A nanobody against a C-terminal sorting domain

The surface this nanobody covers is a patch of β-strands and an adjoining loop, where aromatic and aliphatic side chains lie among polar groups. It belongs to a secretion system C-terminal sorting domain-containing protein from Ignavibacteriales. All structures and binding effects described here are inferred by computation, not observed.

Target sequence: MYAVLDQENAITEIHEDNNKGYNILGVSPVLGLEDAANILPEDYALYQSYPNPFNPSTTIKYSIPNSDIVNIKVFDILGREVAVLLNEYKPAGTYNIEFNASRFASGVYFYQLHSGNFVETKKMVLLK

Starting nanobody sequence: EVQLVESGGGLVQAGGSLRLSCVASGITFSDLPNAWYRQPPGNERDWVATIYDSEPKDADSVKGRFTVSRDNAKNTLYLQMNSLEPEDTATYYCWDLLRSIWGQGTLVTVSS

Modelled complex:
């Protein structure tokens, strides 16, 4: 009987290991870890678009914790809607969407996520 | 709970002045755009004026006659309308971009 019952290192000595095919305690491959990864977001989020400033394309990242209709719109500095990037059902998750502003004039724009009761608005700068 | 409430509309003679107010509740006005729109009878809603980053801008149709301003301490957006003309007759709406909401509107009627 070994003090390896404390296990911290014994498992990693399987390190020898990386032979990865065996271990002294029957520690399973970490398939469960890989499969058990929880990638579902816990909260709504609208992230700063990148790149910013941009020319002519930028990527908008967002998260929704509940499957629902997701609406993403772009507005100009006068508060006028100038584009709808998304208006469709999405499963809960984290997503990226590209905004290509090649037909827009340089300036400040705002993008807005609306899903369920969540509304958030952020700024982006087009520099052609 | 979040809402915008316009007031100050009414009947006014051509050449007169009115000041419209829009009080926000449930939110505080931010540095994002706030705007006034108007819908003349039988027509579509048209942009009138916007304030963004403390900088006002107005539509050509009202250029120099209308001034938008925002008082953050009172959580209120204003539209000062001078030299009113019968063509300014419309329902005036307050708009907040941050929450994507409209007010209920206030009617302005300009008589000749």
């Amino acid at each position: 009987m070994y003090a390896v019952l404390d296990q911290e290192n014994a498992i990693t000595e399987i390190h020898e290991d990386n032979n990865k095919g065996y271990n002294i305690l029957g520690v399973s491959p970490v398939l469960g870890l890989e499969d058990a990864a929880n990638i579902l977001p816990e909260d709504y989020a609208l992230y700063q678009s990148y790149p910013n400033p941009f020319n002519p394309s930028t990527t908008i990242k967002y998260s929704i914790p509940n499957s629902d209709i997701v609406n993403i719109k772009v507005f100009d500095i006068l508060g006028r809607e100038v584009a709808v990037l998304l208006n469709e059902y999405k499963p809960a998750g984290t997503y990226n969407i590209e905004f290509n502003a090649s037909r827009f004039a340089s300036g400040v724009y705002f993008y807005q996520l609306h899903s369920g009761n969540f509304v958030e608005t952020k700024k982006m700068v087009l520099l052609k | 709970e979040v809402q915008l409430v316009e007031s100050g509309g009414g009947l006014v003679q051509a050449g007169g002045s009115l000041r419209l107010s829009c009080v926000a509740s449930g939110i505080t006005f931010s540095d994002l755009p706030n705007a006034w729109y108007r819908q003349p009878p039988g027509n579509e809603r048209d942009w009138v004026a916007t304030i963004y980053d403390s900088e006002p801008k107005d539509a050509d149709s009202v250029k120099g006659r209308f001034t938008v301003s925002r008082d953050n301490a009172k959580n209120t957006l204003y539209l000062q309308m001078n030299s009113l003309e019968p063509e300014d007759t419309a329902t005036y709406y307050c708009w907040d971009l941050l929450r994507s909401i409209w007010g209920q509107g206030t009617l302005v009627t300009v008589s000749s």

Residues are numbered sequentially along each chain, without an antibody numbering scheme. In the starting model, the binder's CDR1 sets L32 against target F110 and T121, and P33 against I77 and F110. Framework residue W47 and CDR2 residues T50, Y52 and K57 gather around the target's I77 and L78. CDR3 meets target F75 and F110 and forms hydrogen bonds with Q112 and T121. Each step mutates the working design, the best so far, and is judged against it.

The first step is Y52R, in CDR2, and the variant is predicted to be a weaker binder than the working design. The tyrosine lies across target I77, V108 and F110, whereas arginine reaches only I77. Although binder P33 gains contact with target L78 and G79, a flexible, charged chain seems a poor substitute for a ring on this nonpolar patch.

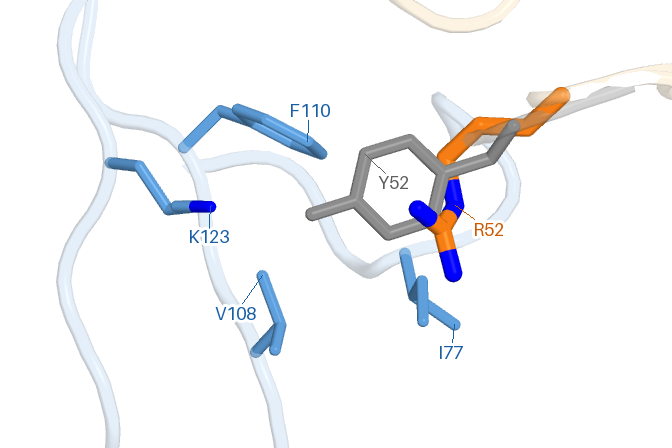
Y52R beside target I77, V108, F110 and K123, with the old side chain gray, the new one orange and target residues blue. Each close-up shows one of several predicted models, with close polar atoms joined by dashes; some don't hold up in repeat predictions, and the text doesn't count them.

For L97S, in CDR3, the affinity forecast is a steep decline. The leucine rests against target F75 and F110 while its backbone bonds to Q112. With serine, no reliable pose emerges, so new contacts cannot be read. Serine probably offers too little nonpolar surface to the aromatic rings.

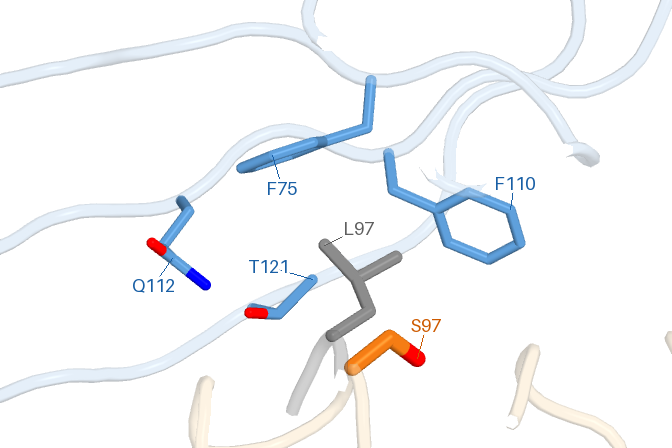
L97S with target F75, F110, Q112 and T121.

Should the binder carry T50L/W95F/L97I/S100D, its affinity is expected to fall sharply. In the working design, T50 bonds to the backbone of target L78, W95 and L97 lean on F75, and S100 bonds to Q112. The variant cannot be placed with confidence. It removes two hydroxyls and reshapes two nonpolar side chains, and their effects cannot be separated.

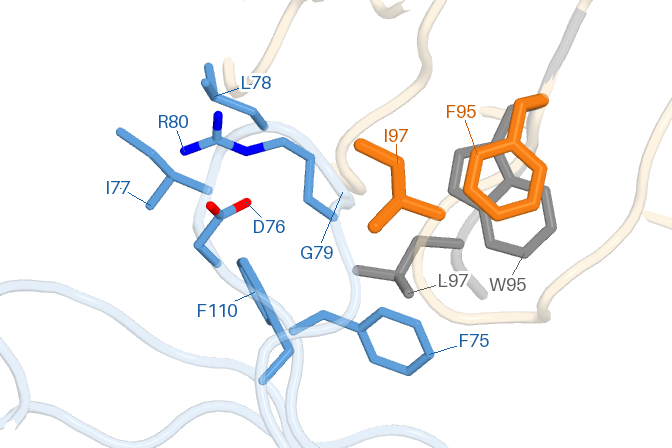
L97I and W95F laid onto the earlier pose, near target F75, the D76 to R80 loop and F110.

Assuming the binder acquires Y52Q/K57M/L97H/L98I, the modelled complex is far less stable. Again the pose is uncertain. Polar side chains replace Y52 and L97, which both cover target F110, and this is a plausible cause. The changes at K57, beside target I77 and L78, and at L98, whose backbone bonds to T121, may also contribute.

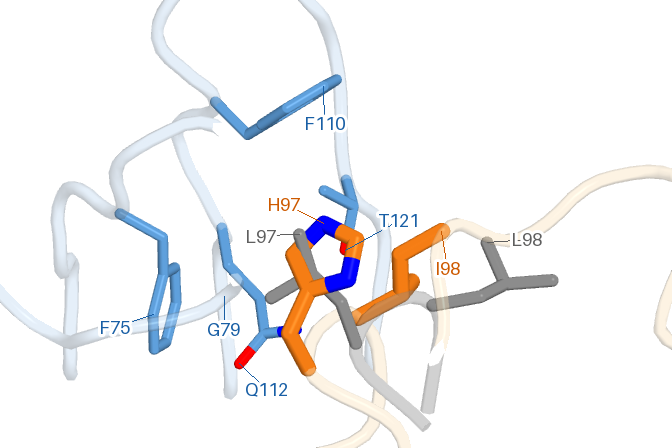
L97H and L98I laid onto the earlier pose, with target F75, F110, Q112 and T121.

In predicted binding, the W95Q variant is impaired. The tryptophan in CDR3 presses against target F75, while glutamine loses that contact and only grazes G79. This single mutation suggests that the broad indole ring supplies packing that a smaller amide cannot.

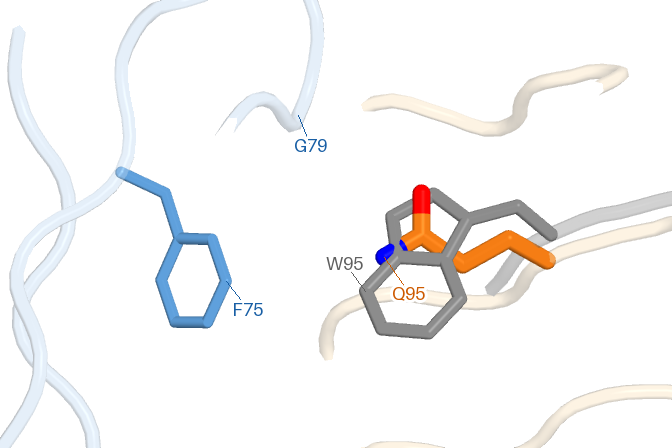
W95Q with target F75 and G79.

The T50S/Y52L/L98Y/S100A variant is computed to be a much weaker binder. S50 preserves the packing and backbone hydrogen bond with target L78, and Y98 keeps the bond to T121 while adding side-chain contact there. However, L52 retains I77 but loses V108 and F110, A100 cannot bond to Q112, and binder L32 leaves T121. These losses presumably outweigh the added packing.

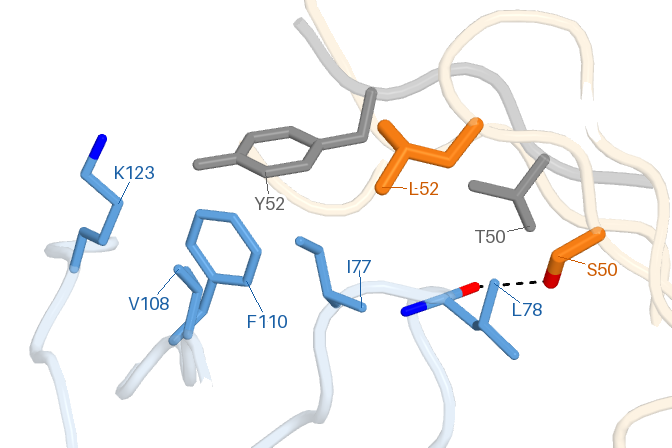
Y52L and T50S with target I77, L78, V108 and F110.

The affinity forecast for W95V/S100R is a large drop. Valine makes no lasting contact where tryptophan met target F75. R100 gives up the serine's bond to Q112, lying instead on F75 and bonding to the G79 backbone. The pose shifts: binder D53 forms a salt bridge with target K123, Y52 meets the same lysine and L97 reaches L78, but T50 and K57 let go of L78. The new contacts apparently do not repay those surrendered.

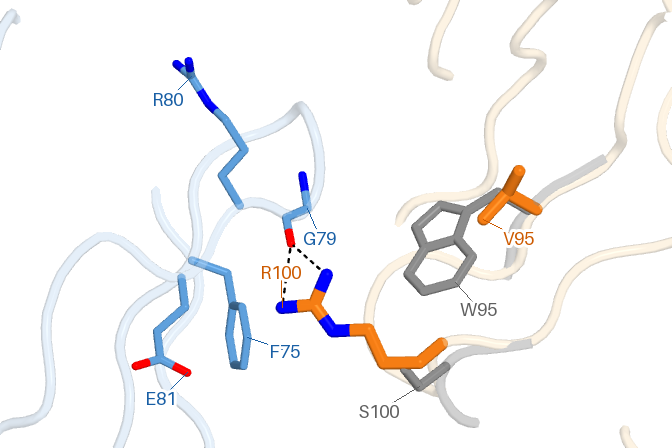
S100R and W95V near target F75, G79 and R80, with the old binder laid onto the new pose.

Should the binder take on L32A/Y52V/L97P/S100T, its predicted affinity falls a long way. No dependable pose is found. The residues at 32, 52 and 97 all touch target F110 in the working design, and all become smaller. Proline also lacks a backbone NH and constrains CDR3 near target Q112, so several explanations are possible.

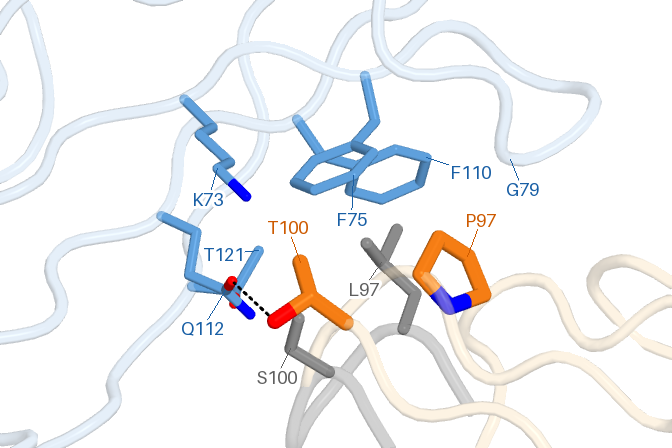
L97P and S100T with target F75, F110, Q112 and T121.

With Y52E/S100A, the complex is expected to be much less stable. Glutamate still touches target I77 and F110 and gains a salt bridge to K123, but it loses V108. Alanine merely brushes Q112, to which the serine bonded. An ion pair pays a price for shedding water, which may explain why this one does not rescue the variant.

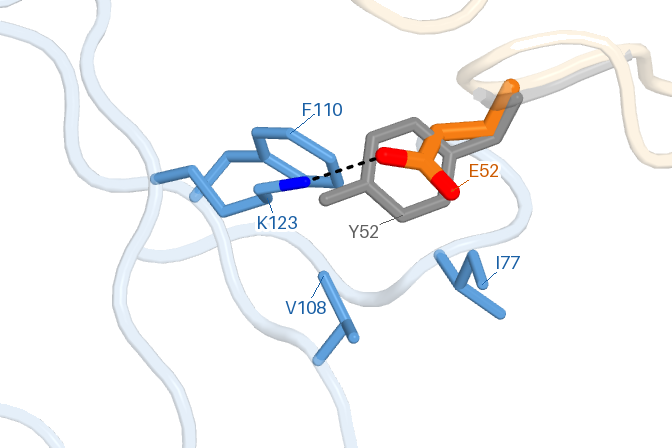
Y52E with target I77, V108, F110 and K123, the old binder laid onto the new pose.

As for binding, the T50F/Y52L variant is predicted to be severely impaired. Its position on the target is unresolved. Phenylalanine puts bulk in place of the hydroxyl that bonds to the backbone of target L78, and leucine removes the ring spanning I77, V108 and F110. Either could unsettle CDR2.

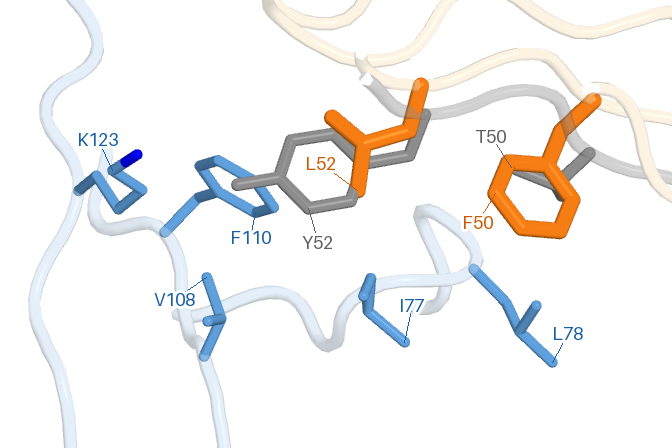
Y52L and T50F with target I77, L78, V108 and F110.

The Y52N/S100Y variant is modelled as a far weaker binder, also without a trustworthy pose. A short amide is unlikely to cover the tyrosine's nonpolar patch, and a large ring may not fit where the serine bonds to target Q112. The starting sequence remains the working design.

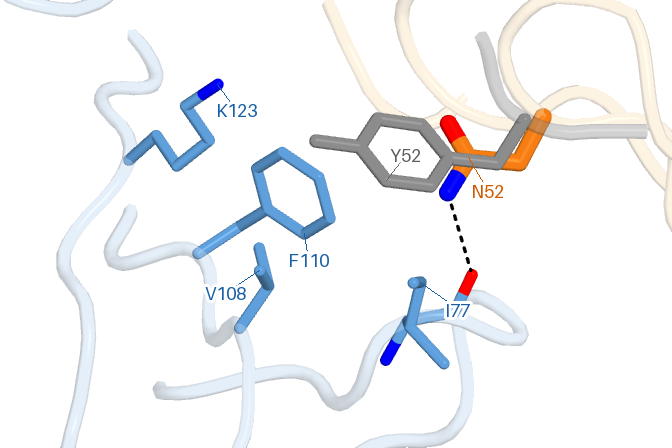
Y52N with target I77, V108, F110 and K123.

For E55T/K57Y, both in CDR2, the affinity forecast is an improvement. Position 55 has no persistent target contact before or after. Y57 meets target I77 and L78, as the lysine did, and a rigid ring may cover these branched side chains better, although neither mutation is tested alone. Both enter the working design.

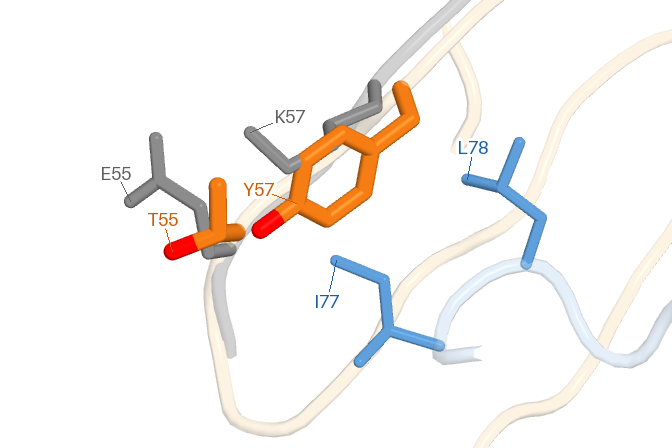
K57Y and E55T with target I77 and L78.

Should the binder carry R99E, its computed affinity holds about steady. This CDR3 arginine only skims target Q112 and V119, and glutamate skims V119 alone. Elsewhere, binder W47 gains contact with target R80. Tolerance of a charge reversal fits a position at the rim of the interface, and the mutation is not kept.

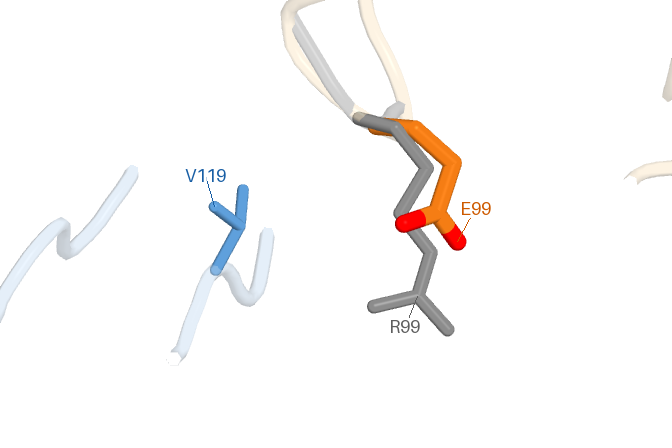
R99E with target V119.

Assuming the binder acquires R99H, the complex is predicted to be more stable. Histidine has only a glancing contact with target V119, so its own contacts do not explain the gain. Binder W47 meets target R80, as it did with glutamate, and framework Y37 now bonds to the G79 backbone, which hints at an indirect effect. R99H is carried forward.

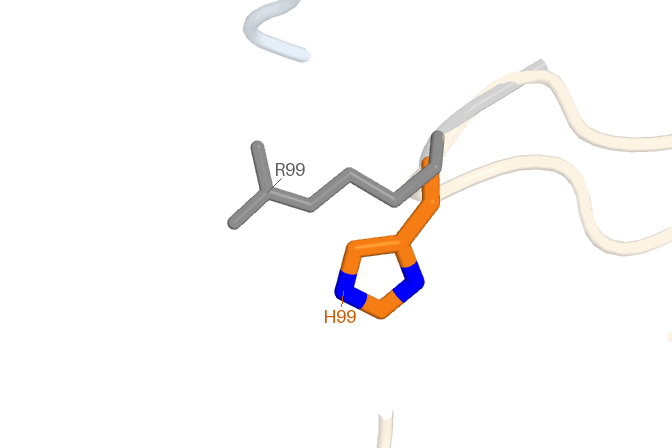
R99H with the old binder laid onto the new pose and no target residue close enough to be drawn.

In modelled binding, the L32P/S100G variant is impaired. L32 now rests on target F110, which proline hardly reaches. Glycine loses the serine's hydrogen bond and only brushes Q112 and H114. Both mutations thin the interface, and either might also alter the shape of its loop.

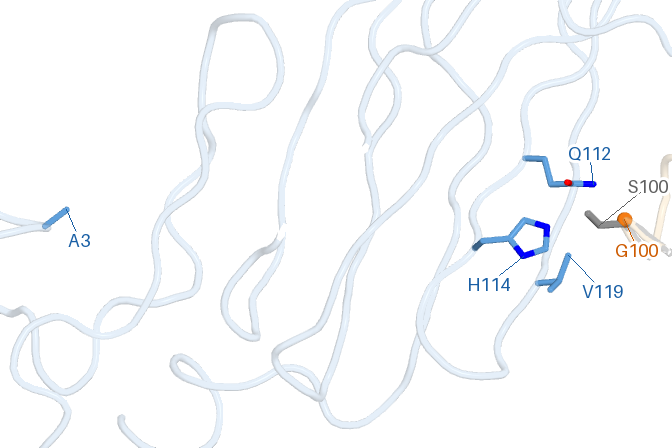
S100G with target A3, Q112, H114 and V119.

The L32F/D58E/L97T/L98A variant is predicted to be a stronger binder than the working design. F32 extends the leucine's contact with target F110 to T121 and K122. T97 exchanges F110 for G79 but keeps F75 and the backbone bond to Q112. The backbone of A98 bonds to Q112 as well as T121, while position 58 stays out of steady contact. Binder P33 gains target G79, and the recent Y37 and W47 contacts with G79 and R80 disappear. A larger ring in CDR1 may complement smaller side chains in CDR3, but the credit belongs to the set, and all four mutations are adopted.

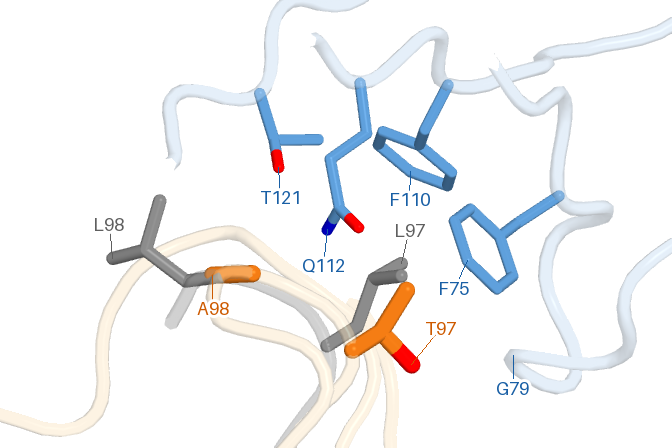
L97T and L98A with target F75, G79, F110, Q112 and T121.

The affinity forecast for F32M/A98P is a major decline. Methionine leaves target F110 and K122, touching Q112, V119 and T121. P98 loses both of the alanine's backbone bonds, to Q112 and T121, consistent with its missing NH and restricted geometry. The pose shifts, with binder T50 bonding to the backbone of target I77 instead of L78 and P33 losing I77 and G79. New contacts from binder Y37 and W47 do not appear to compensate.

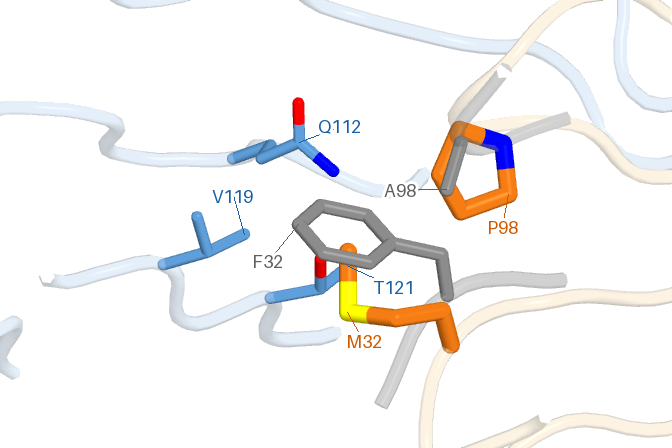
F32M and A98P with target Q112, V119 and T121, the old binder laid onto the new pose.

Should the binder carry W95R/T97Q, its affinity is expected to fall steeply. In the working design, W95 both rests on target F75 and bonds to the G79 backbone, and arginine does neither. Q97 still touches F75 and G79 but loses the backbone bond to Q112. Binder A98 and S100 also lose their bonds to Q112, and F32 leaves target K122, suggesting that the disturbance spreads along CDR3 and beyond.

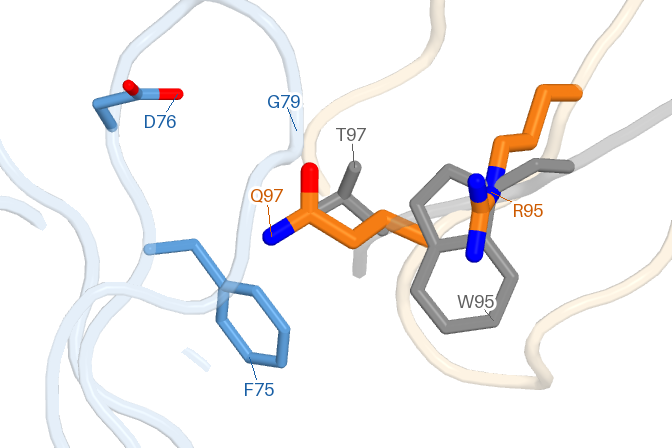
T97Q and W95R with target F75, D76 and G79.

The best design overall therefore carries L32F/E55T/K57Y/D58E/L97T/L98A/R99H. It is predicted to bind far better than the starting nanobody, with a confidently modelled interface.

Final nanobody sequence: EVQLVESGGGLVQAGGSLRLSCVASGITFSDFPNAWYRQPPGNERDWVATIYDSTPYEADSVKGRFTVSRDNAKNTLYLQMNSLEPEDTATYYCWDTAHSIWGQGTLVTVSS

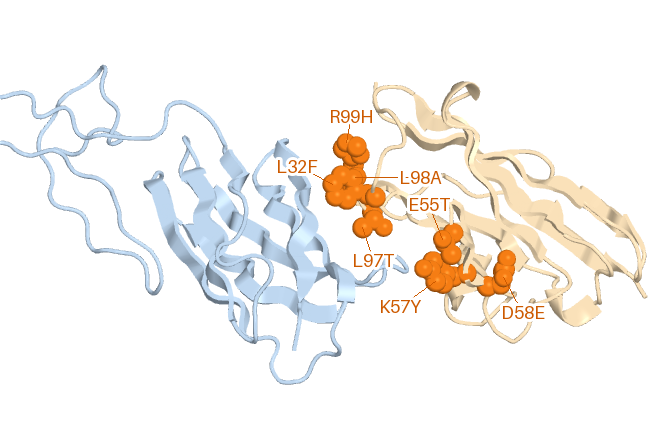
The final complex, with the target pale blue, the binder pale orange and side chains that differ from the start as orange spheres.

For this target, the predictions favor aromatic cover over the nonpolar patches. Binder F32 lies on target F110, T121 and K122, Y52 on I77 and F110, Y57 on I77 and L78, and W95 on F75, with P33 and W47 filling in around the target loop. The evidence is clearest for Y52 and W95, where single replacements lower predicted affinity. F32 and Y57 are supported only as members of successful combinations.

The predictions also favor keeping the hydrogen bonds around that cover: a small hydroxyl side chain at binder position 50 for the backbone of target L78, serine at 100 for Q112, and the backbone at 97 and 98 for Q112 and T121. Position 97 appears to need some nonpolar surface against target F75, supplied by leucine or, in the final context, threonine, while alanine suffices at 98 and histidine is preferred at peripheral position 99. The changes to avoid are loss of the rings at 52 and 95, serine at 97 and, on the weaker evidence of combined mutations, proline at 32, 97 or 98 and bulk at 50 or 100. Neither salt bridge to target K123 offsets the packing and hydrogen bonds lost alongside it in these models.